# Mutating a minibinder against a DUF4262 domain-containing protein from Mycobacteriaceae

Target sequence: MCWLCDHPDRTLGDYLDLLRAKIRRRGWVVQYVEGGRHSFAYTIGLHARSLPELLVTGLEPRQAQWLLDTFAKRTLRGPSPVAG

Starting binder, 94 residues: QNSSSAEIEIEKTDDGRVRVVLSYYSPNGGEFHIDMFFFGKALSEKELLKAIKEILKDFKEALKEFSDGSKEEKKELKDFFEAMLSKIDEKLKQ

Predicted structure:
């Protein structure tokens, strides 16, 4: 979550463009937010493919990353859970 | 021995989306949630529960591929998936 810290000559717009490029290439991105007392992780890009977006709280980072990546990878290959 | 509890909440938001919250409570103080935000066609509660059931079954099968997870991390997720599947089956009987 500190890409901008590592790239002090870049803007928030540059970061958003990086995320958009990842979404175009892979179809989704997982964001992890360290919030001190409350960390969470969520998906971006699944809605455009008619899949639910997920947000998880309370999990260890490795668990959260695995869960969100697994959901995206497996549901992009299978039938939509919301389509009849 | 079941050592956890699971709850499911389904809510229609003001913008017409459906939010499903899956909640897991460990007896040793762990608590976590998975929020799912569904867009598009309205699904009945039974249809949502059946879709979520299939997602959880697939997660449970996919645990074999969680090679970087510790035994404890995998067990916690497995216990969650099993508890939630049991809760969904209970709700589908109603």
């Amino acid at each position: 979550m500190c890409w901008l810290c590592d790239h002090p000559d870049r803007t928030l717009g540059d970061y958003l463009d990086l995320l958009r490029a990842k979404i175009r290439r892979r179809g989704w991105v997982v964001q992890y937010v360290e919030g001190g007392r409350h960390s969470f992780a969520y998906t971006i890009g699944l809605h455009a493919r008619s899949l639910p977006e997920l947000l998880v709280t309370g999990l260890e980072p490795r668990q959260a990353q695995w869960l969100l990546d697994t959901f995206a990878k497996r549901t992009l290959r299978g039938p939509s859970p919301v389509a009849g | 021995q079941n050592s956890s509890s699971a709850e499911i909440e389904i809510e229609k938001t003001d913008d017409g989306r459906v939010r499903v919250v899956l909640s897991y409570y460990s007896p040793n103080g762990g608590e976590f949630h998975i929020d799912m935000f569904f867009f598009g066609k309205a699904l009945s509660e039974k249809e949502l529960l059946k879709a979520i059931k299939e997602i959880l079954k697939d997660f449970k099968e996919a645990l074999k591929e969680f090679s970087d997870g510790s035994k404890e991390e995998k067990k916690e997720l497995k216990d969650f998936f099993e508890a939630m599947l049991s809760k969904i089956d209970e709700k589908l009987k109603q």

All structures and binding outcomes here were computed, and none was measured.

## Asp35Glu + Leu43Asp

The affinity prediction for this mutant showed no departure from the starting binder, which remained the working design. Glu35 kept the backbone hydrogen bond to the target's Leu55 and also rested against that residue. Leu43, in a binder loop, had only grazed the target's Val82, so little was lost when Asp43 made no lasting contact.

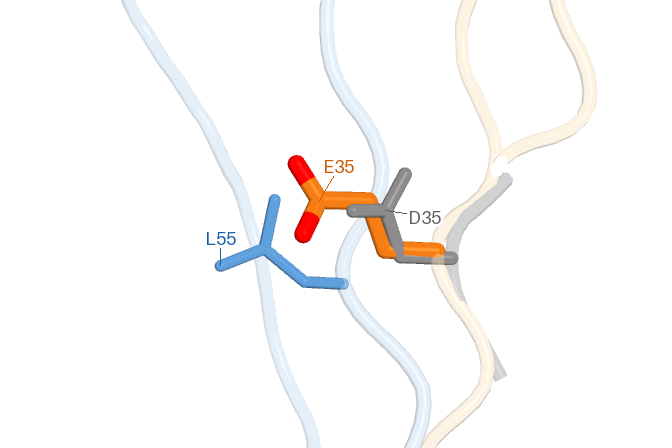
Asp35Glu beside the target's Leu55, with the old side chain gray, the new one orange and the target blue. These views use one predicted model apiece and draw its polar contacts as dashes; some don't hold up in repeat predictions, and the text doesn't count them.

## Phe32Gly + Leu43Ala

Compared with the working design, this mutant showed a predicted loss of affinity. Phe32, in the binder's third strand, had covered the target's Gly58 and Leu59. Glycine left them bare, and the binder's Ile34 lost the target's Val56. Ala43 gave up only a marginal contact, making the missing ring the likelier cause.

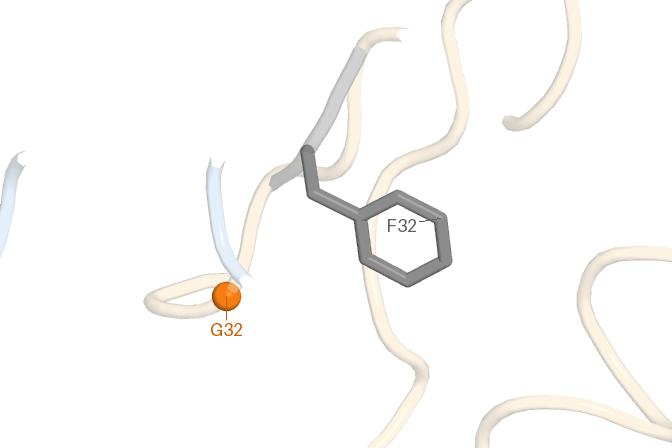
Phe32Gly, with the old binder laid onto the new pose and no target residue close enough to draw.

## Ile34Trp + Asp58Glu

Predicted engagement with the target faded. Ile34 had sat against the target's Val56 and Leu67, and tryptophan reached Leu54 and Phe71 as well, though so large a ring may have crowded the site. On the binder's first helix, Glu58 lost aspartate's salt bridge to the target's Arg74. Either change could have been responsible.

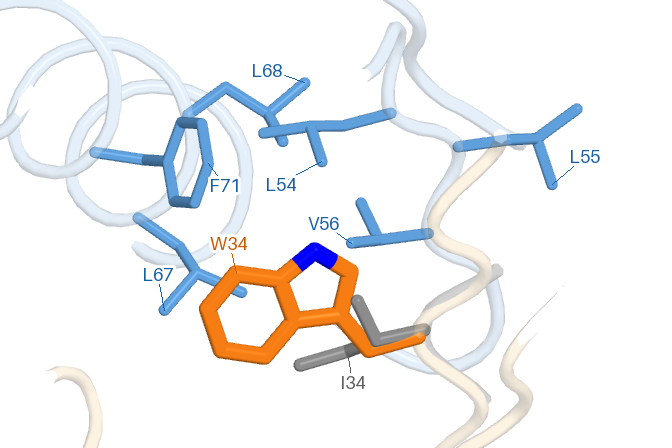
Ile34Trp among the target's Leu54, Val56, Leu67 and Phe71.

## Phe37Tyr + Asp58Glu

This pair produced essentially unaltered binding in the model. Tyr37 kept the backbone hydrogen bond to the target's Glu53, which needs no particular side chain. This time Glu58 held the salt bridge to the target's Arg74, pointing to Trp34 as the previous mutant's more probable problem.

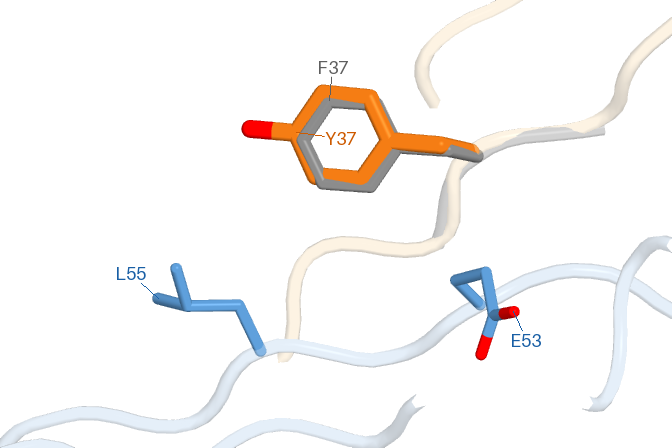
Phe37Tyr near the target's Glu53 and Leu55.

## Met36Ala + Phe39Tyr

Computed binding strength seemed level with the working design. Ala36 only brushed the target's Leu54, where methionine had made solid contact, while Tyr39 lay against the target's His47 and Glu53 as phenylalanine had. The binder's Asp58 also lost its salt bridge, suggesting that it was dispensable here.

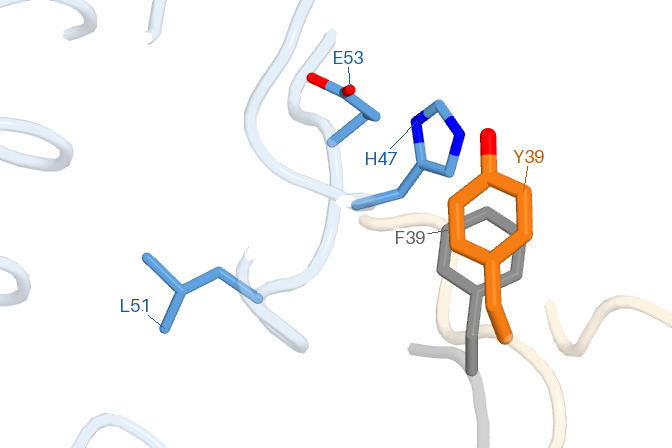
Phe39Tyr near the target's His47, Leu51 and Glu53.

## Phe39Leu + Phe66Thr

The affinity estimate stayed about the same. Leu39 retained the target's His47 but not Glu53. The binder's Phe66 had spread from a loop across the target's helical Arg62, Gln63 and Trp66, whereas threonine reached only Trp66. Neither binder ring appeared essential.

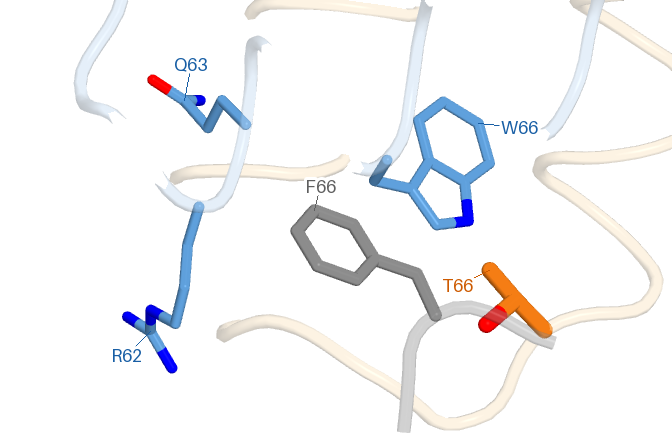
Phe66Thr facing the target's Arg62, Gln63 and Trp66.

## Asp35His + Phe38Tyr

Relative to the working design, this mutant gained predicted affinity, and both mutations were carried forward. His35 kept the backbone bond to the target's Leu55 and added side-chain contact. Tyr38 stayed against the target's Pro52 but left Val82, and the binder's Asp68 gained a hydrogen bond to the target's Arg62 involving the backbone. Glu35 had also touched Leu55 without benefit, so that contact alone did not explain the gain.

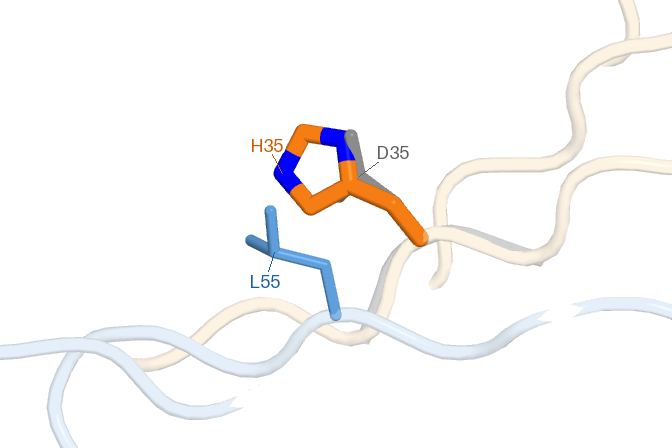
Asp35His next to the target's Leu55.

## Phe32Ile + Phe37Trp

Modelled engagement with the new working design's target remained steady. Ile32 lost the target's Gly58 but still met Leu59, perhaps the hydrophobic contact that glycine had lacked. Trp37 preserved the backbone bond to the target's Glu53 and also leaned on Leu55.

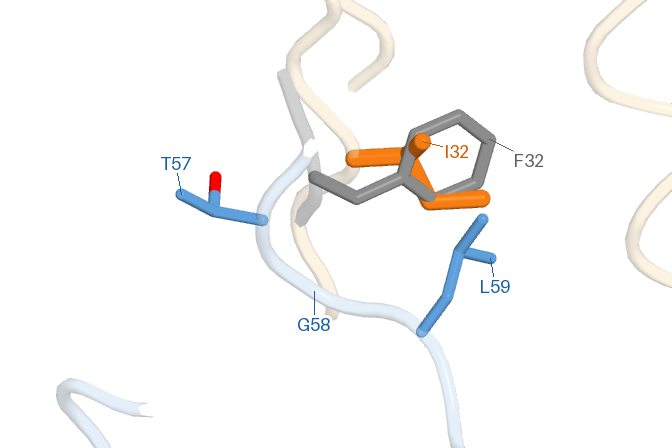
Phe32Ile near the target's Thr57, Gly58 and Leu59.

## Tyr38Arg + Phe66Leu

The predicted result was weaker binding. Arg38 left the target's Pro52 to hydrogen-bond with His47, which the binder's Phe39 no longer touched. Leu66 reached only the target's Trp66. Since threonine had been tolerated with that same reduced contact, the flexible, charged arginine was the stronger suspect.

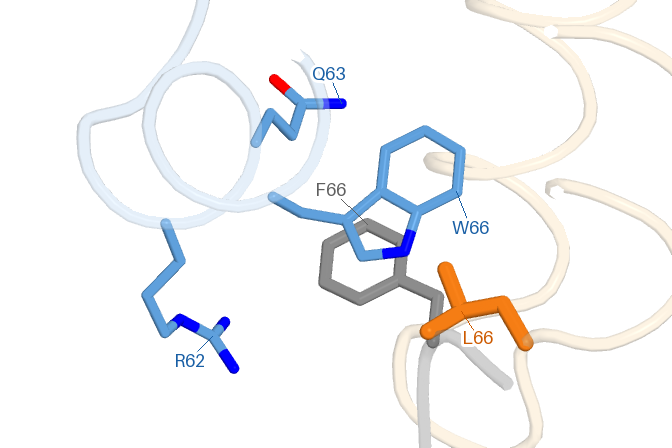
Phe66Leu opposite the target's Arg62, Gln63 and Trp66.

## Phe32Met + Phe66Leu

Binding strength was predicted to match the working design. Met32, like isoleucine, kept the target's Leu59 covered. Leu66 again touched only the target's Trp66, and the binder's Asp68 and Glu73 lost their polar links to the target's Arg62. Tolerance of all this further implicated Arg38 in the preceding decline.

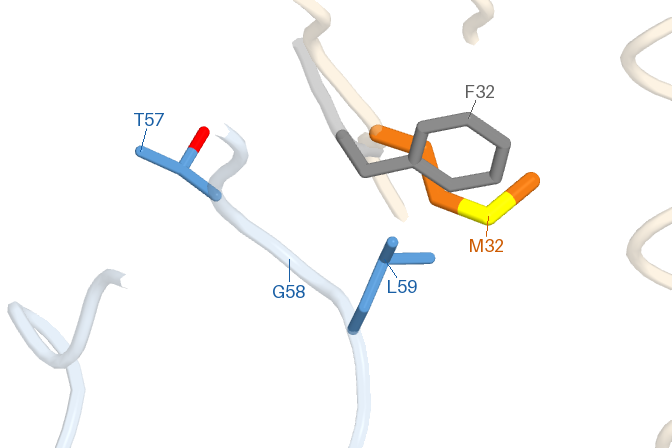
Phe32Met beside the target's Thr57, Gly58 and Leu59.

## Glu73Pro + Leu77Phe

The affinity prediction hardly moved. In the binder's second helix, Pro73 abandoned glutamate's salt bridge to the target's Arg62 and its contacts with Gln63. Phe77 kept leucine's contacts with the target's Gln63 and Trp66 and extended to Leu59, so a loss and a gain may have cancelled.

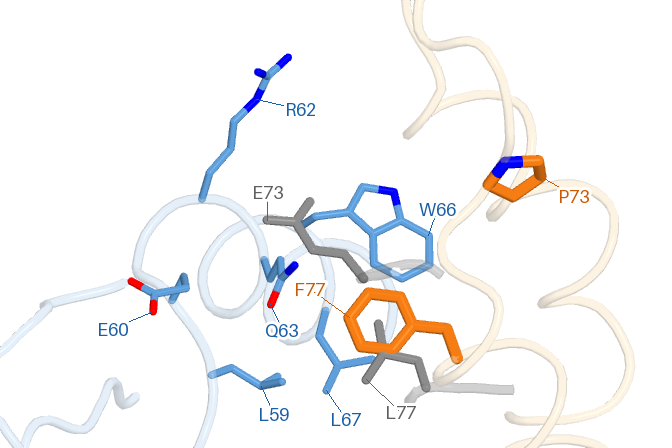
Leu77Phe + Glu73Pro near the target's Leu59, Arg62, Gln63 and Trp66.

## Leu63Val + Glu73Pro

Against the working design, this mutant showed no change in computed affinity. The shorter Val63 still reached the target's Trp66. Pro73 now kept contact with the target's Gln63, including the backbone-mediated hydrogen bond. The salt bridge was again absent, this time without Phe77 to compensate, so it probably contributed little.

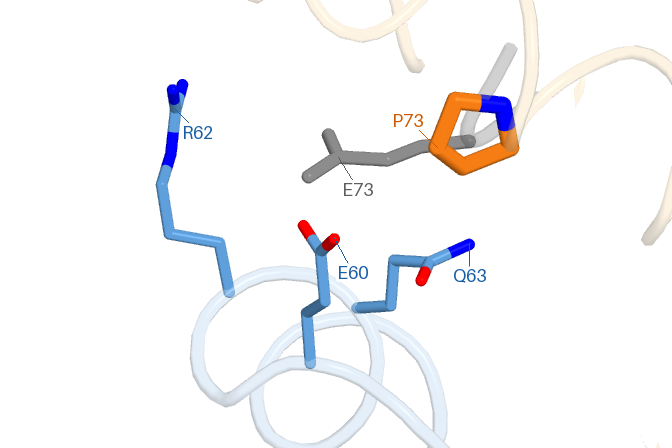
Glu73Pro near the target's Glu60, Arg62 and Gln63.

## Ala51Phe + Phe59Leu

Engagement with the target was predicted to intensify, and this mutant became the working design. Both positions lay in the binder's first helix. Ala51 had made no persistent contact, but phenylalanine reached the target's Pro52 and Pro81, whose rings suit an aromatic partner. Leu59 kept the target's Thr70 while releasing Leu67 and Phe71.

The binder's loop also shifted, with Tyr38 moving to the target's His47 and Glu53, and Phe39 to Pro52. The new proline contacts were a plausible source of the gain, although neither mutation was tested alone.

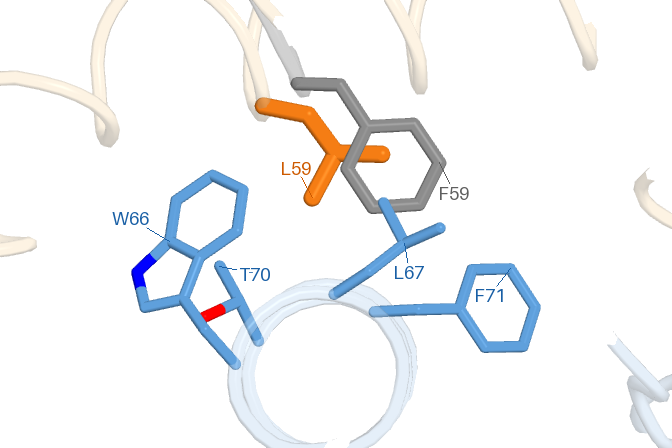
Phe59Leu facing the target's Trp66, Leu67, Thr70 and Phe71.

## His35Ser + Lys41Ser

These serines produced weaker modelled binding. Ser35 maintained the backbone bond to the target's Leu55 but lost histidine's side-chain contact, and Ser41 no longer reached the target's Val82 as lysine had. Both exposed hydrophobic target surface, a possible cost that could not be assigned to just one.

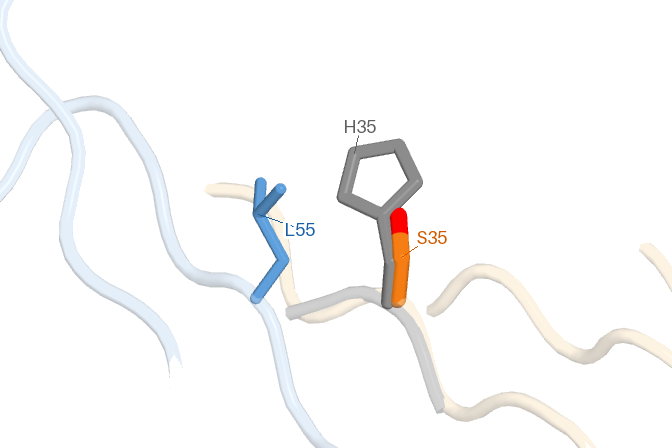
His35Ser beside the target's Leu55.

## Ile34Leu + Glu73Gln

Predicted binding strength seemed on a par with the working design. Leu34 traded the target's Leu54, Val56 and Leu67 for Phe71, while the binder's Leu59 picked up Leu67 and Phe71, so the hydrophobic patch apparently accommodated some repacking. Gln73 replaced the salt bridge with a hydrogen bond to the target's Glu60.

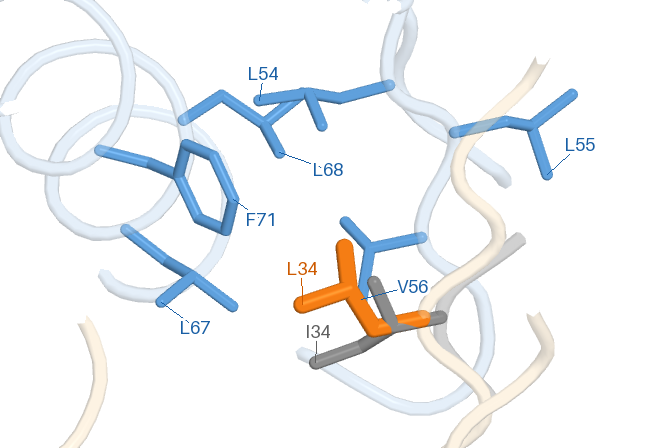
Ile34Leu amid the target's Leu54, Val56, Leu67 and Phe71.

## Met36Val + Ala42Glu

Estimated affinity did not depart from the working design's. Val36 touched the target's Pro52 and Leu54, just as methionine did in this background, and its branched shape generally suits a strand. Binder loop position 42 stayed clear of the target with either residue.

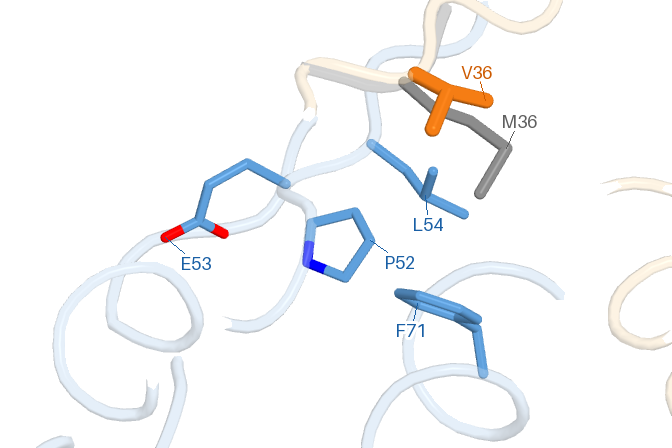
Met36Val near the target's Pro52, Glu53, Leu54 and Phe71.

## Asp68Gly + Glu73Gln

Next to the working design, this mutant had about the same predicted affinity. Gly68 lost the hydrogen bond to the target's Arg62, and Gln73 lost the salt bridge to it while staying against Gln63. Removing both acids thus seemed harmless, possibly because water competes well for such polar contacts.

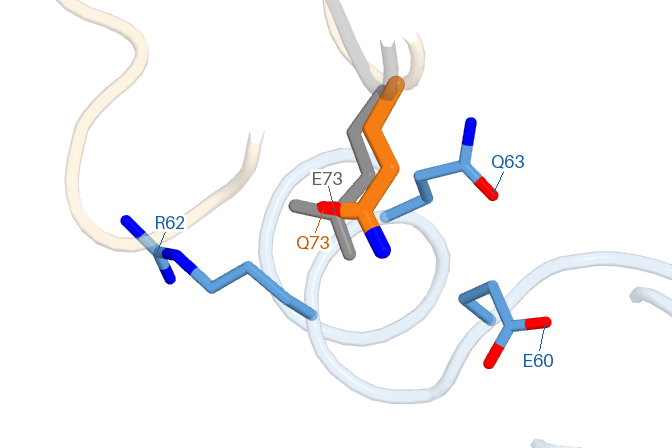
Glu73Gln near the target's Glu60, Arg62 and Gln63.

## Met36Tyr + Tyr38Ile

Computed engagement weakened. Tyr36 kept the target's Leu54 but lost Pro52. Ile38 took up Pro52, giving up tyrosine's contacts with the target's His47 and Glu53, including a backbone-mediated hydrogen bond to His47. Excess bulk at binder position 36, loss of the ring at 38, or both could have explained the decline.

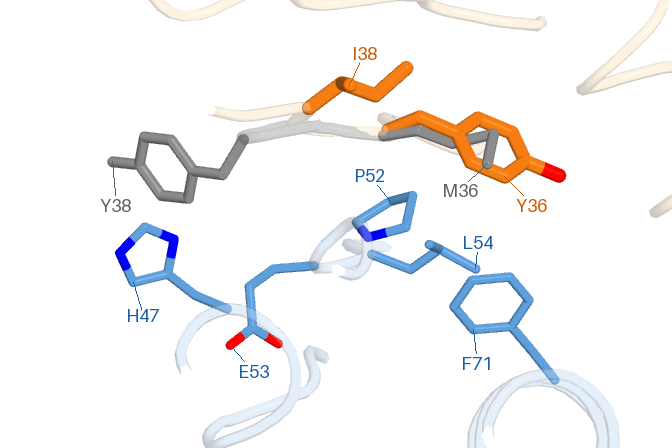
Met36Tyr + Tyr38Ile near the target's His47, Pro52, Glu53 and Leu54.

## What this target wants from a binder

The best design carried Asp35His + Phe38Tyr + Ala51Phe + Phe59Leu. It was predicted to bind better than the starting binder, with a confidently modelled interface.

Final sequence: QNSSSAEIEIEKTDDGRVRVVLSYYSPNGGEFHIHMFYFGKALSEKELLKFIKEILKDLKEALKEFSDGSKEEKKELKDFFEAMLSKIDEKLKQ

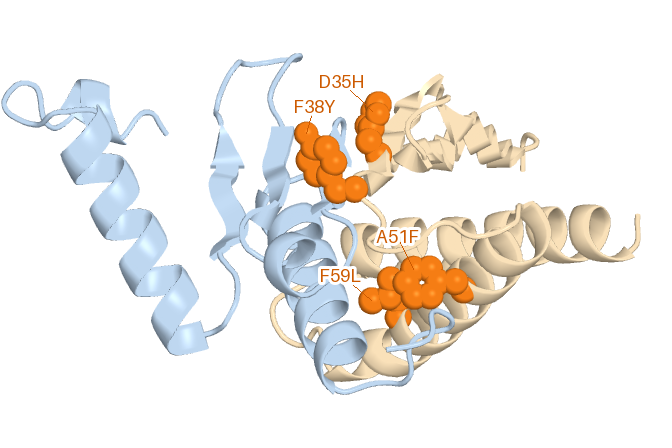
The final complex, with the target pale blue, the binder pale orange and side chains that differ from the start as orange spheres.

The predictions favor a binder strand whose residues 33, 35 and 37 pair through the backbone with the target's Thr57, Leu55 and Glu53. Along that strand, they favor a sizeable hydrophobic residue at 32 to cover the target's Leu59, isoleucine or leucine at 34, histidine at 35 and a small or medium nonpolar residue at 36. The following loop did best with tyrosine at 38 and with Lys41 against the target's Val82.

On the binder's helices, the predictions favor Phe51 against the target's Pro52 and Pro81, together with Leu59. Hydrophobic residues at binder positions 55, 63, 77 and 81 covered the target's Phe71 and Trp66, though 55 and 81 were never varied. Salt bridges to the target's Arg62 and Arg74 looked negotiable.

The binder changes to avoid, judging by the predictions, are glycine at 32, tryptophan at 34, arginine at 38, and the pairs Ser35 with Ser41 and Tyr36 with Ile38. Every mutation was tested alongside another, so these single-position preferences remain inferences.